# An antibody Fv against EzrA: side chains at the interface

## The starting design

The target was the septation ring formation regulator EzrA from Canibacter oris, and the sequence may represent one domain of it. The binder was an antibody Fv with a heavy chain (HC) and a light chain (LC). All structures and binding effects reported here were predicted by computation, and none was measured.

Target sequence: MEKLNEFLQEYDNEALSAELQELQERYTDLRRIERDTVKYSASKRMLSQIRAELDTVAASLQRIERELALRERQAVLV

Starting design: VH: EVQLVESGGGLVQPGGSLRLSCAASGFFIKFSYIHWVRQAPGKGLEWVGAINTRRGTTNYADSVKGRFTISADTSKNTAYLQMNSLRAEDTAVYYCARQSLEPLSRALDYWGQGTLVTVSS VL: DIQMTQSPSSLSASVGDRVTITCRASQVINKQLAWYQQKPGKAPKLLIYAASILQSGVPSRFSGSGSGTDFTLTISSLQPEDFATYYCQQGKSYPLTFGQGTKVEIK

Computed backbone of the complex, before any changes:
Amino acid sequence: MEKLNEFLQEYDNEALSAELQELQERYTDLRRIERDTVKYSASKRMLSQIRAELDTVAASLQRIERELALRERQAVLV
Amino acid sequence: EVQLVESGGGLVQPGGSLRLSCAASGFFIKFSYIHWVRQAPGKGLEWVGAINTRRGTTNYADSVKGRFTISADTSKNTAYLQMNSLRAEDTAVYYCARQSLEPLSRALDYWGQGTLVTVSS
Amino acid sequence: DIQMTQSPSSLSASVGDRVTITCRASQVINKQLAWYQQKPGKAPKLLIYAASILQSGVPSRFSGSGSGTDFTLTISSLQPEDFATYYCQQGKSYPLTFGQGTKVEIK
Repeated sequence: MEKLNEFLQEYDNEALSAELQELQERYTDLRRIERDTVKYSASKRMLSQIRAELDTVAASLQRIERELALRERQAVLV
Repeated sequence: EVQLVESGGGLVQPGGSLRLSCAASGFFIKFSYIHWVRQAPGKGLEWVGAINTRRGTTNYADSVKGRFTISADTSKNTAYLQMNSLRAEDTAVYYCARQSLEPLSRALDYWGQGTLVTVSS
Repeated sequence: DIQMTQSPSSLSASVGDRVTITCRASQVINKQLAWYQQKPGKAPKLLIYAASILQSGVPSRFSGSGSGTDFTLTISSLQPEDFATYYCQQGKSYPLTFGQGTKVEIK
């Protein structure tokens, strides 16, 4: 966990923001597929797989958002 | 249980063509980068190319650019490597692999078992 | 292109030994470095990603360190199942590139 957060510190705001956008788009697509699967398929296995991927993407989004927020706080203090 | 299974390898003459398949299960290739990596007999690993299946964009090693094409059929959860104008130096075991979900790492966290392509007269 | 150079190309070691393998990138790759284990006739297996983060299911005797251009894979106490070939791989830029491999053999 701490090593994963330290990995992100190696990158500038432009790289982190580009990755954040990519993950946000992926999250939106997965949520649409989850909704369609609930409505039209009801496959428990498919929903479980979609929701596991949503959890992974959400965790990555939070890590990047946290890092960018920390940088913004430190910029204000200077 | 993430799994990748390659198929389509075999013996082919120089100048010939072959299409490899990479069938995925346990994840959606639609939201993944799928990579092809090859290993000549007794040699190391060489990256061949990748596809971002969500965007449809591809990248290739210079050694195969113009001859190889990576594609995906998301409805079959399968990626493909079309190999044209094959040469003896293309002889290798071909692996497909999934790119890790860790942002920016570009590690390959799951690999198929490989399929052998032999290019020989 | 970014070249990856491993050292040594091969080594002999006994069960219980501490084994160290190094990998050098021709350009700065920050921490975009992965380590793989490959046994004969098998696909590579991811051990470490982001230079130092252990892949799920990989024993804790494996560790990675480094940033920038110089990286190290360490096996703290070599086990019989660890005799294999090890590869590093940079993830900074396409083409993705691998080191030439390090074969770890029983002494």

Numbering runs sequentially along each chain, not by an antibody scheme. Binder residues carry an HC or LC label, and unlabelled residues belong to the target.

The Fv sat against a largely helical surface. In CDR-H1, HC F28 lay on M46, Q49, I50 and E53, and HC F31 on R26, D29, L30 and I33. In CDR-H2, HC R54 and HC R55 formed salt bridges with E22 and E25. CDR-H3 reached from L4, F7 and Y11 across to E19, S60 and I64, while the LC covered the stretch from K3 to Y11. Each step mutated the working design, meaning the best design so far, and was compared with it.

## The acidic patch and the F7 face

Step 1 combined HC R54Q with LC K31N. The arginine had paired with E22 and E25, and the lysine, in CDR-L1, had rested against F7 and E10. The variant was predicted to bind worse, and the pair was dropped. No reliable pose emerged. Both mutations removed positive charge near target glutamates, a plausible cost, but their effects could not be separated.

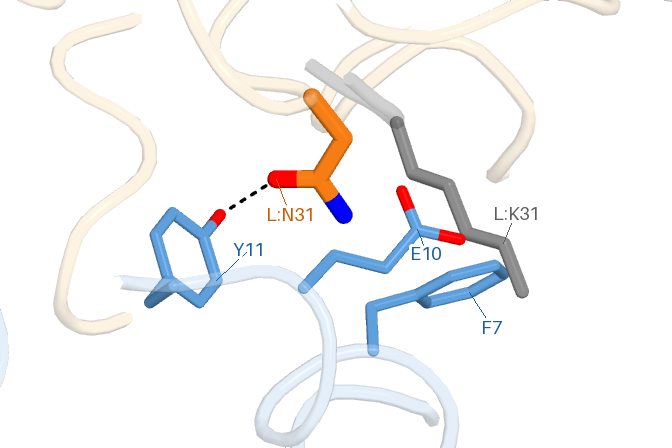
LC K31N beside target F7, E10 and Y11, with the old side chain in gray, the new one in orange and target residues in blue, as in the other close-ups. Throughout, dashed lines are the polar contacts of just the one model drawn; the discussion ignores those that don't recur across predictions.

Step 2 made HC S105V in CDR-H3, where the serine had touched F7. Owing to this mutation, the modelled complex strengthened greatly, and the variant became the working design. Valine also contacted F7, and its branched hydrocarbon probably suited the aromatic ring better than a hydroxyl did. Nearby, LC N30 gained contact with E10 and LC S52 a backbone hydrogen bond to K3, although contacts of HC L101 with T56, HC E102 with F7 and LC Q32 with Y11 were lost.

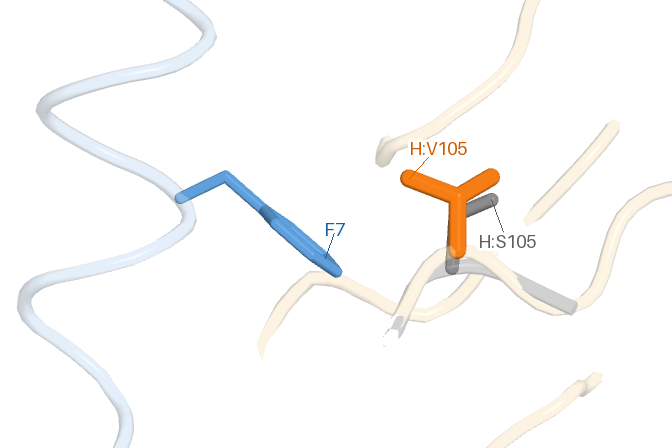
HC S105V beside target F7.

Step 3 paired HC K30I with HC R54E. The lysine had sat close to the like-charged R32, and the arginine now bridged E22, E25 and D29. The predicted effect was a large reduction in binding, so neither was kept. HC I30 packed against I33 and HC E54 paired with R26, but the glutamate also lay near D29. HC F28 lost I50, and HC F31 lost R26 and D29. Reversing a charge within an acidic patch was the likelier cause, though it was not tested alone.

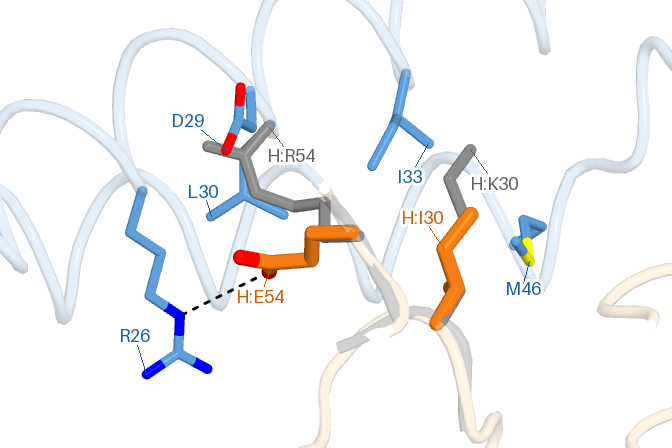
HC R54E and HC K30I near target R26, D29, L30, I33 and M46, with the old binder laid onto the new pose.

## CDR-H3 and the adjoining LC loops

Step 4 introduced HC P103S and LC A50G. The proline had nestled among E19, L23, S60 and I64, and the alanine, in CDR-L2, against F7. The pair was predicted to be a setback and was discarded. Serine kept E19 and hydrogen-bonded to S60 but left L23 and I64, while glycine only grazed F7. Both mutations reduced nonpolar contact and may have loosened their loops.

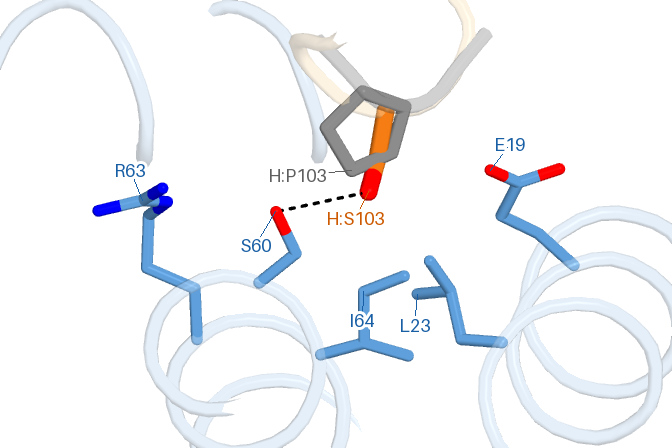
HC P103S among target E19, L23, S60, R63 and I64.

Step 5 combined LC K31N with LC Q32Y. The lysine had contacted F7 and E10, and the glutamine had touched F7 and hydrogen-bonded to Y11. This variant was computed to bind far worse and was set aside. It gave no dependable pose to inspect. Tyrosine may have crowded F7 and Y11, but the asparagine could also have contributed.

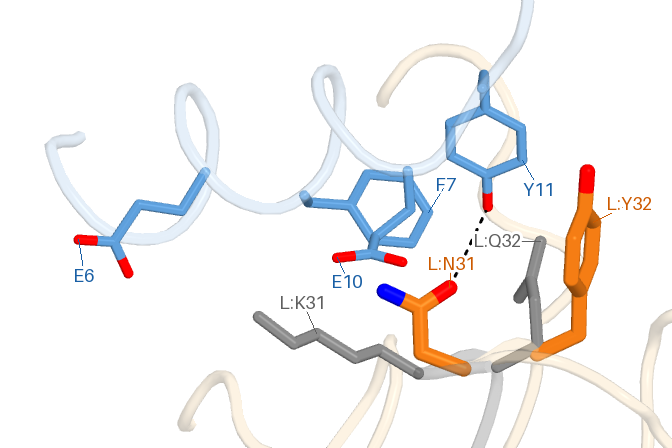
LC K31N and LC Q32Y near target E6, F7, E10 and Y11.

Step 6 made HC P103F alone, again replacing the proline that contacted E19, L23, S60 and I64. With this mutation the predicted complex weakened, and proline stayed. Phenylalanine added L8 and R63 to its neighbours but lost L23, and the salt bridge from HC E102 to R63 disappeared. Since both a small polar and a large aromatic replacement had appeared in poorer variants, proline's compact shape and backbone constraint may have mattered more than bulk.

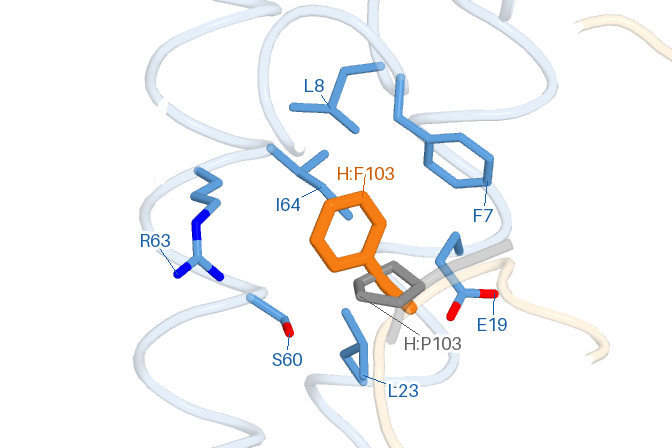
HC P103F among target F7, L8, E19, L23, S60, R63 and I64.

## The surface around E22 and R26

Step 7 paired HC N52Y in CDR-H2 with HC L101Q in CDR-H3. The asparagine had made no consistent target contact, and the leucine had only brushed R26. The computed effect was improved binding, and both mutations entered the working design. Tyrosine lay against E22 and hydrogen-bonded to E22 and R26, while glutamine contacted T56. The bridge from HC E102 to R63 was lost. The longer side chain at HC 52 plausibly spanned a gap, although either mutation could have supplied the gain.

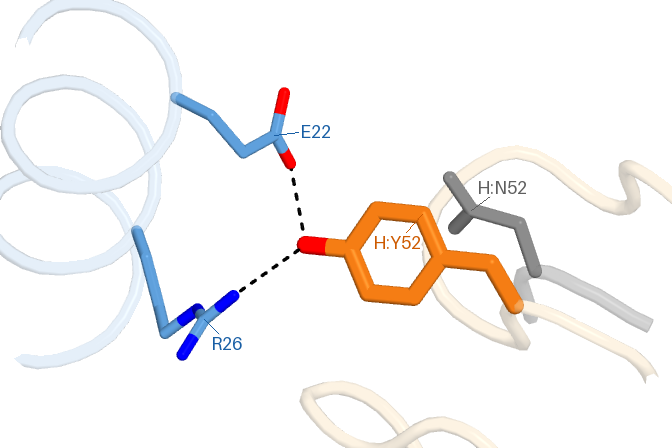
HC N52Y beside target E22 and R26.

Step 8 made HC Y52R, replacing the tyrosine that engaged E22 and R26. In the prediction this was a wash, and tyrosine was retained. Arginine formed a salt bridge with E22, but HC R54 lost its own bridge to that residue and HC Q101 left T56. The extra positive charge apparently took over an existing partner with no net benefit.

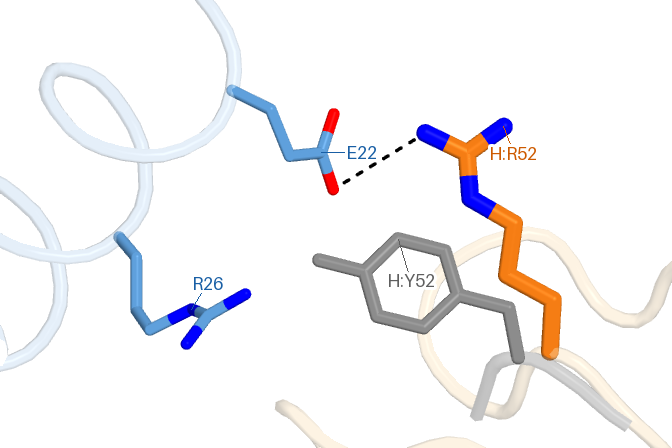
HC Y52R beside target E22 and R26.

## The N-terminal stretch and the HC loops

Step 9 combined HC V105T with LC I53V. The valine had packed against F7, and the isoleucine, in CDR-L2, against M1, K3 and L4. The variant was predicted to bind worse and was not adopted. Threonine still touched F7, whereas the shorter LC V53 no longer reached M1. Regained contacts of HC E102 with R63 and LC Q32 with Y11 did not compensate. Added polarity at F7, reduced coverage of the N-terminus, or both may have been responsible.

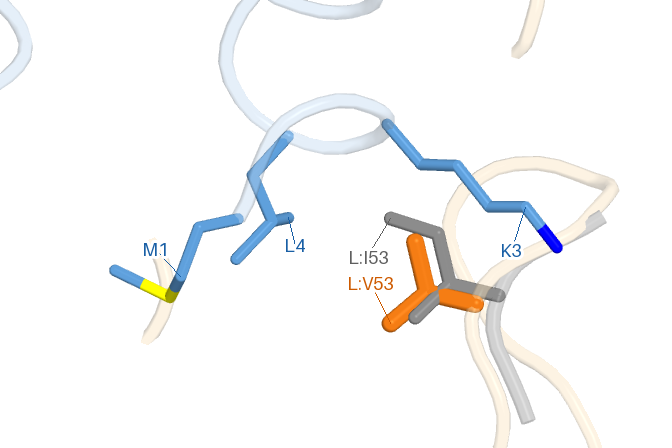
LC I53V beside target M1, K3 and L4.

Step 10 introduced HC F31W and LC S52Y. The phenylalanine had covered R26, D29, L30 and I33, and the serine had made a backbone hydrogen bond to K3. With these mutations the modelled complex held about as before, and the working design was unchanged. Tryptophan covered the same residues. The new tyrosine lay on K3 and E6 and hydrogen-bonded to the backbone of K3, E6 and F7. HC Y52, however, lost its hydrogen bond to R26, and HC R54 its packing on E25, so gains and losses may have cancelled.

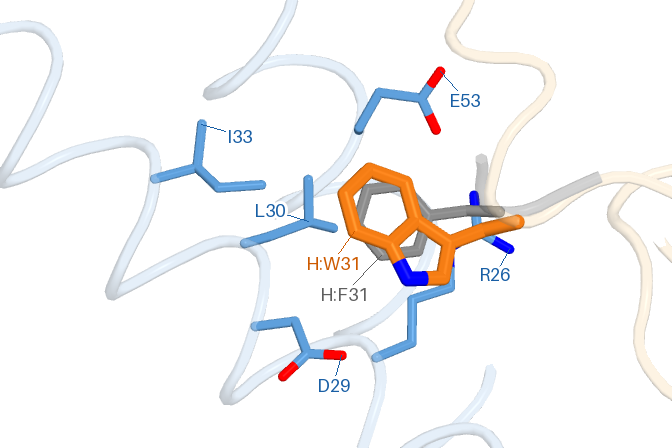
HC F31W near target R26, D29, L30, I33 and E53.

Step 11 paired HC R55D with HC E102N. The arginine had bridged E22 and E25, and the glutamate had made only glancing contact with L4. Predicted binding fell steeply, and both were rejected. No pose could be assigned with confidence. An aspartate facing those glutamates would be expected to repel them, although the asparagine's share remained unknown.

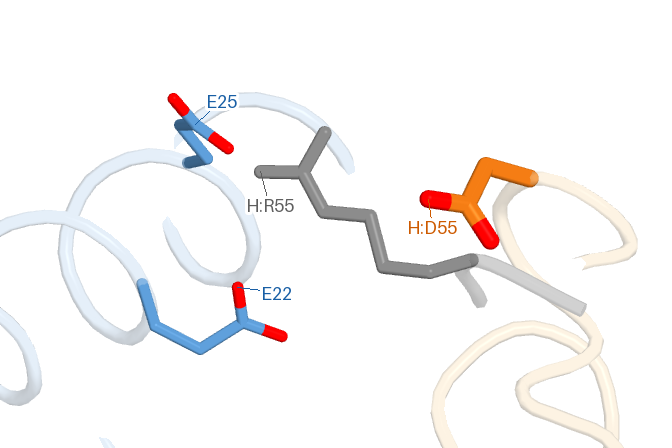
HC R55D beside target E22 and E25.

Step 12 made HC V105S, returning the valine on F7 to the original serine. This was predicted to be a major setback, and valine stayed. Serine still touched F7, but HC L104 lost that contact and LC S52 lost its hydrogen bond to K3, while HC E102 regained F7 and R63. Together with step 2, this isolated the value of valine and suggested that it helped seat the neighbouring loops as well.

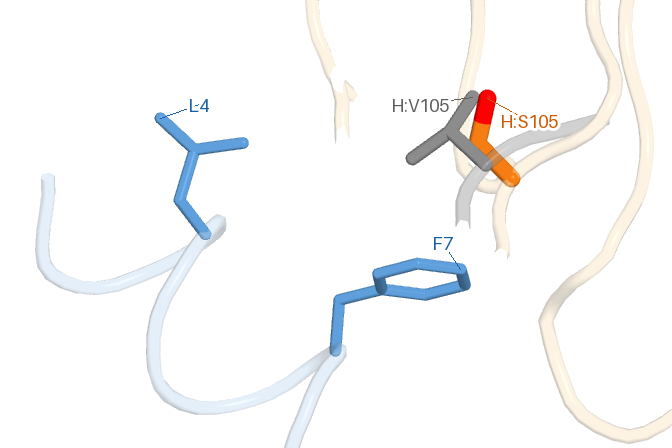
HC V105S near target L4 and F7.

## The interface margins and the L4–E10 helix

Step 13 made HC T57I at a CDR-H2 position with no lasting target contact. The variant was predicted to bind about as well and was not carried forward. Isoleucine likewise found no partner, which probably explained the lack of effect.

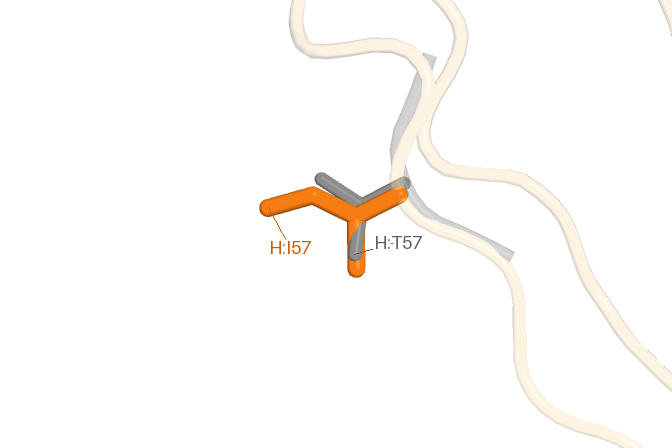
HC T57I, with no target residue close enough to be drawn.

Step 14 combined HC F27H with LC A50R. The phenylalanine had skimmed Q49 and E53, and the alanine had sat against F7. Owing to the pair, the computed complex weakened greatly, and both were dropped. Histidine remained just as peripheral. Arginine contacted L4 and F7, but LC K31 lost F7, LC S52 its bond to K3, and HC F28 its contact with M46. A long, charged side chain on this hydrophobic face was the more plausible cause, though it was not isolated.

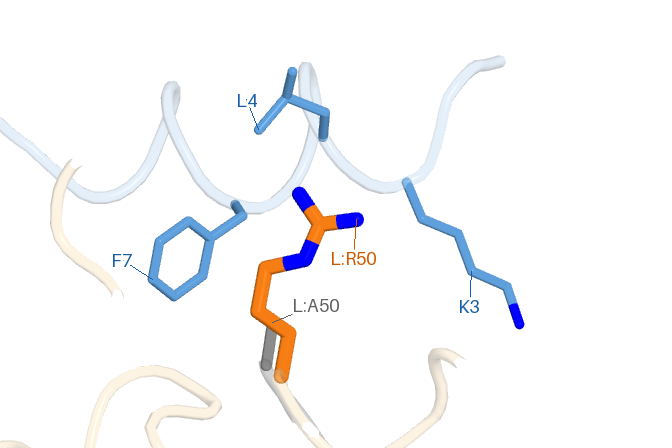
LC A50R near target K3, L4 and F7.

Step 15 paired HC E102A with LC K31S. The glutamate had scarcely reached L4, and the lysine had lain along F7 and E10. The modelled effect was better binding, and this variant became the working design. Alanine packed against L4, and serine hydrogen-bonded to E10, including a backbone bond. HC F28 no longer touched M46, nor HC P103 E19, nor HC L104 F7. Removing a charge beside L4 and adding directed bonds to E10 were both reasonable explanations, and neither was tested separately.

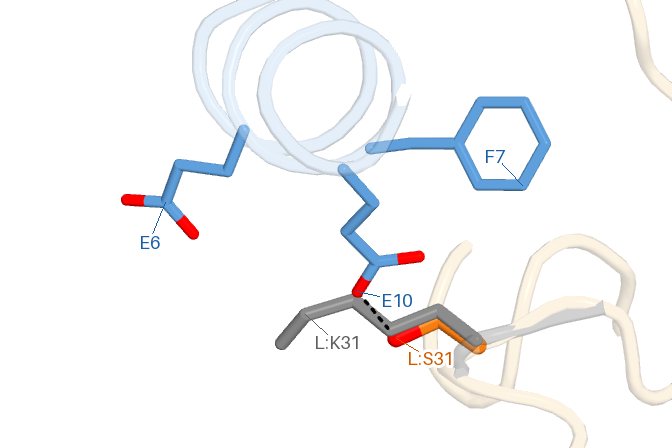
LC K31S near target E6, F7 and E10.

Step 16 introduced HC F28L and HC T57I. The phenylalanine had packed against Q49, I50 and E53, with a backbone hydrogen bond to E53, and the threonine had no stable contact. The pair was predicted to make little difference and was not retained. Leucine kept both interactions with E53 but lost Q49 and I50, and isoleucine again had no partner. The ring's wider coverage therefore seemed dispensable.

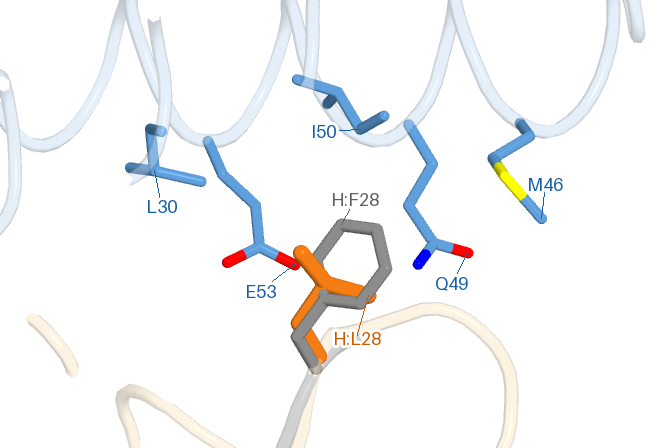
HC F28L near target L30, M46, Q49, I50 and E53.

## The resulting design

The best design came from step 15 and carried HC N52Y, HC L101Q, HC E102A, HC S105V and LC K31S. It was predicted to bind far better than the starting design, with a confidently modelled interface.

Final design: VH: EVQLVESGGGLVQPGGSLRLSCAASGFFIKFSYIHWVRQAPGKGLEWVGAIYTRRGTTNYADSVKGRFTISADTSKNTAYLQMNSLRAEDTAVYYCARQSQAPLVRALDYWGQGTLVTVSS VL: DIQMTQSPSSLSASVGDRVTITCRASQVINSQLAWYQQKPGKAPKLLIYAASILQSGVPSRFSGSGSGTDFTLTISSLQPEDFATYYCQQGKSYPLTFGQGTKVEIK

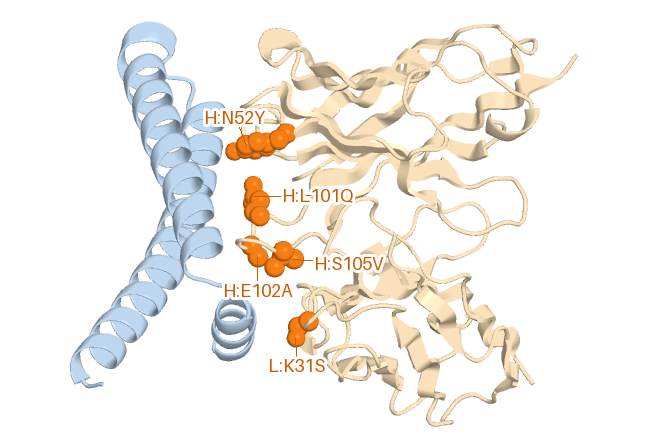
The whole final complex, with the target in pale blue, the binder in pale orange and side chains that differ from the start as orange spheres.

## What the target wants from a binder

The predictions most clearly favored a compact hydrophobic side chain against F7, supplied by valine at HC 105. Around it, the best design had alanine at HC 102 and LC 50, isoleucine at LC 53 covering M1, K3 and L4, serine at LC 31 bonding to E10, and glutamine at LC 32 bonding to Y11. Proline was preferred at HC 103. Most of these assignments rested on paired mutations and were less certain.

At the acidic patch of E22, E25 and D29, the predictions favored keeping arginine at HC 54 and HC 55, with a long hydrogen-bonding residue, tyrosine or arginine, at HC 52. Tyrosine arrived together with HC Q101, which contacted T56. An aromatic at HC 31 covered L30 and I33, while HC 28 accepted leucine and HC 57 was indifferent to isoleucine.

The predictions argued against serine at HC 105 and a bulky aromatic at HC 103. More tentatively, they disfavored acidic residues facing the acidic patch, hydroxyls or long charged side chains in place of the small hydrophobes on F7, and asparagine at LC 31. New contacts alone did not imply better predicted binding, and they often came at the expense of existing ones.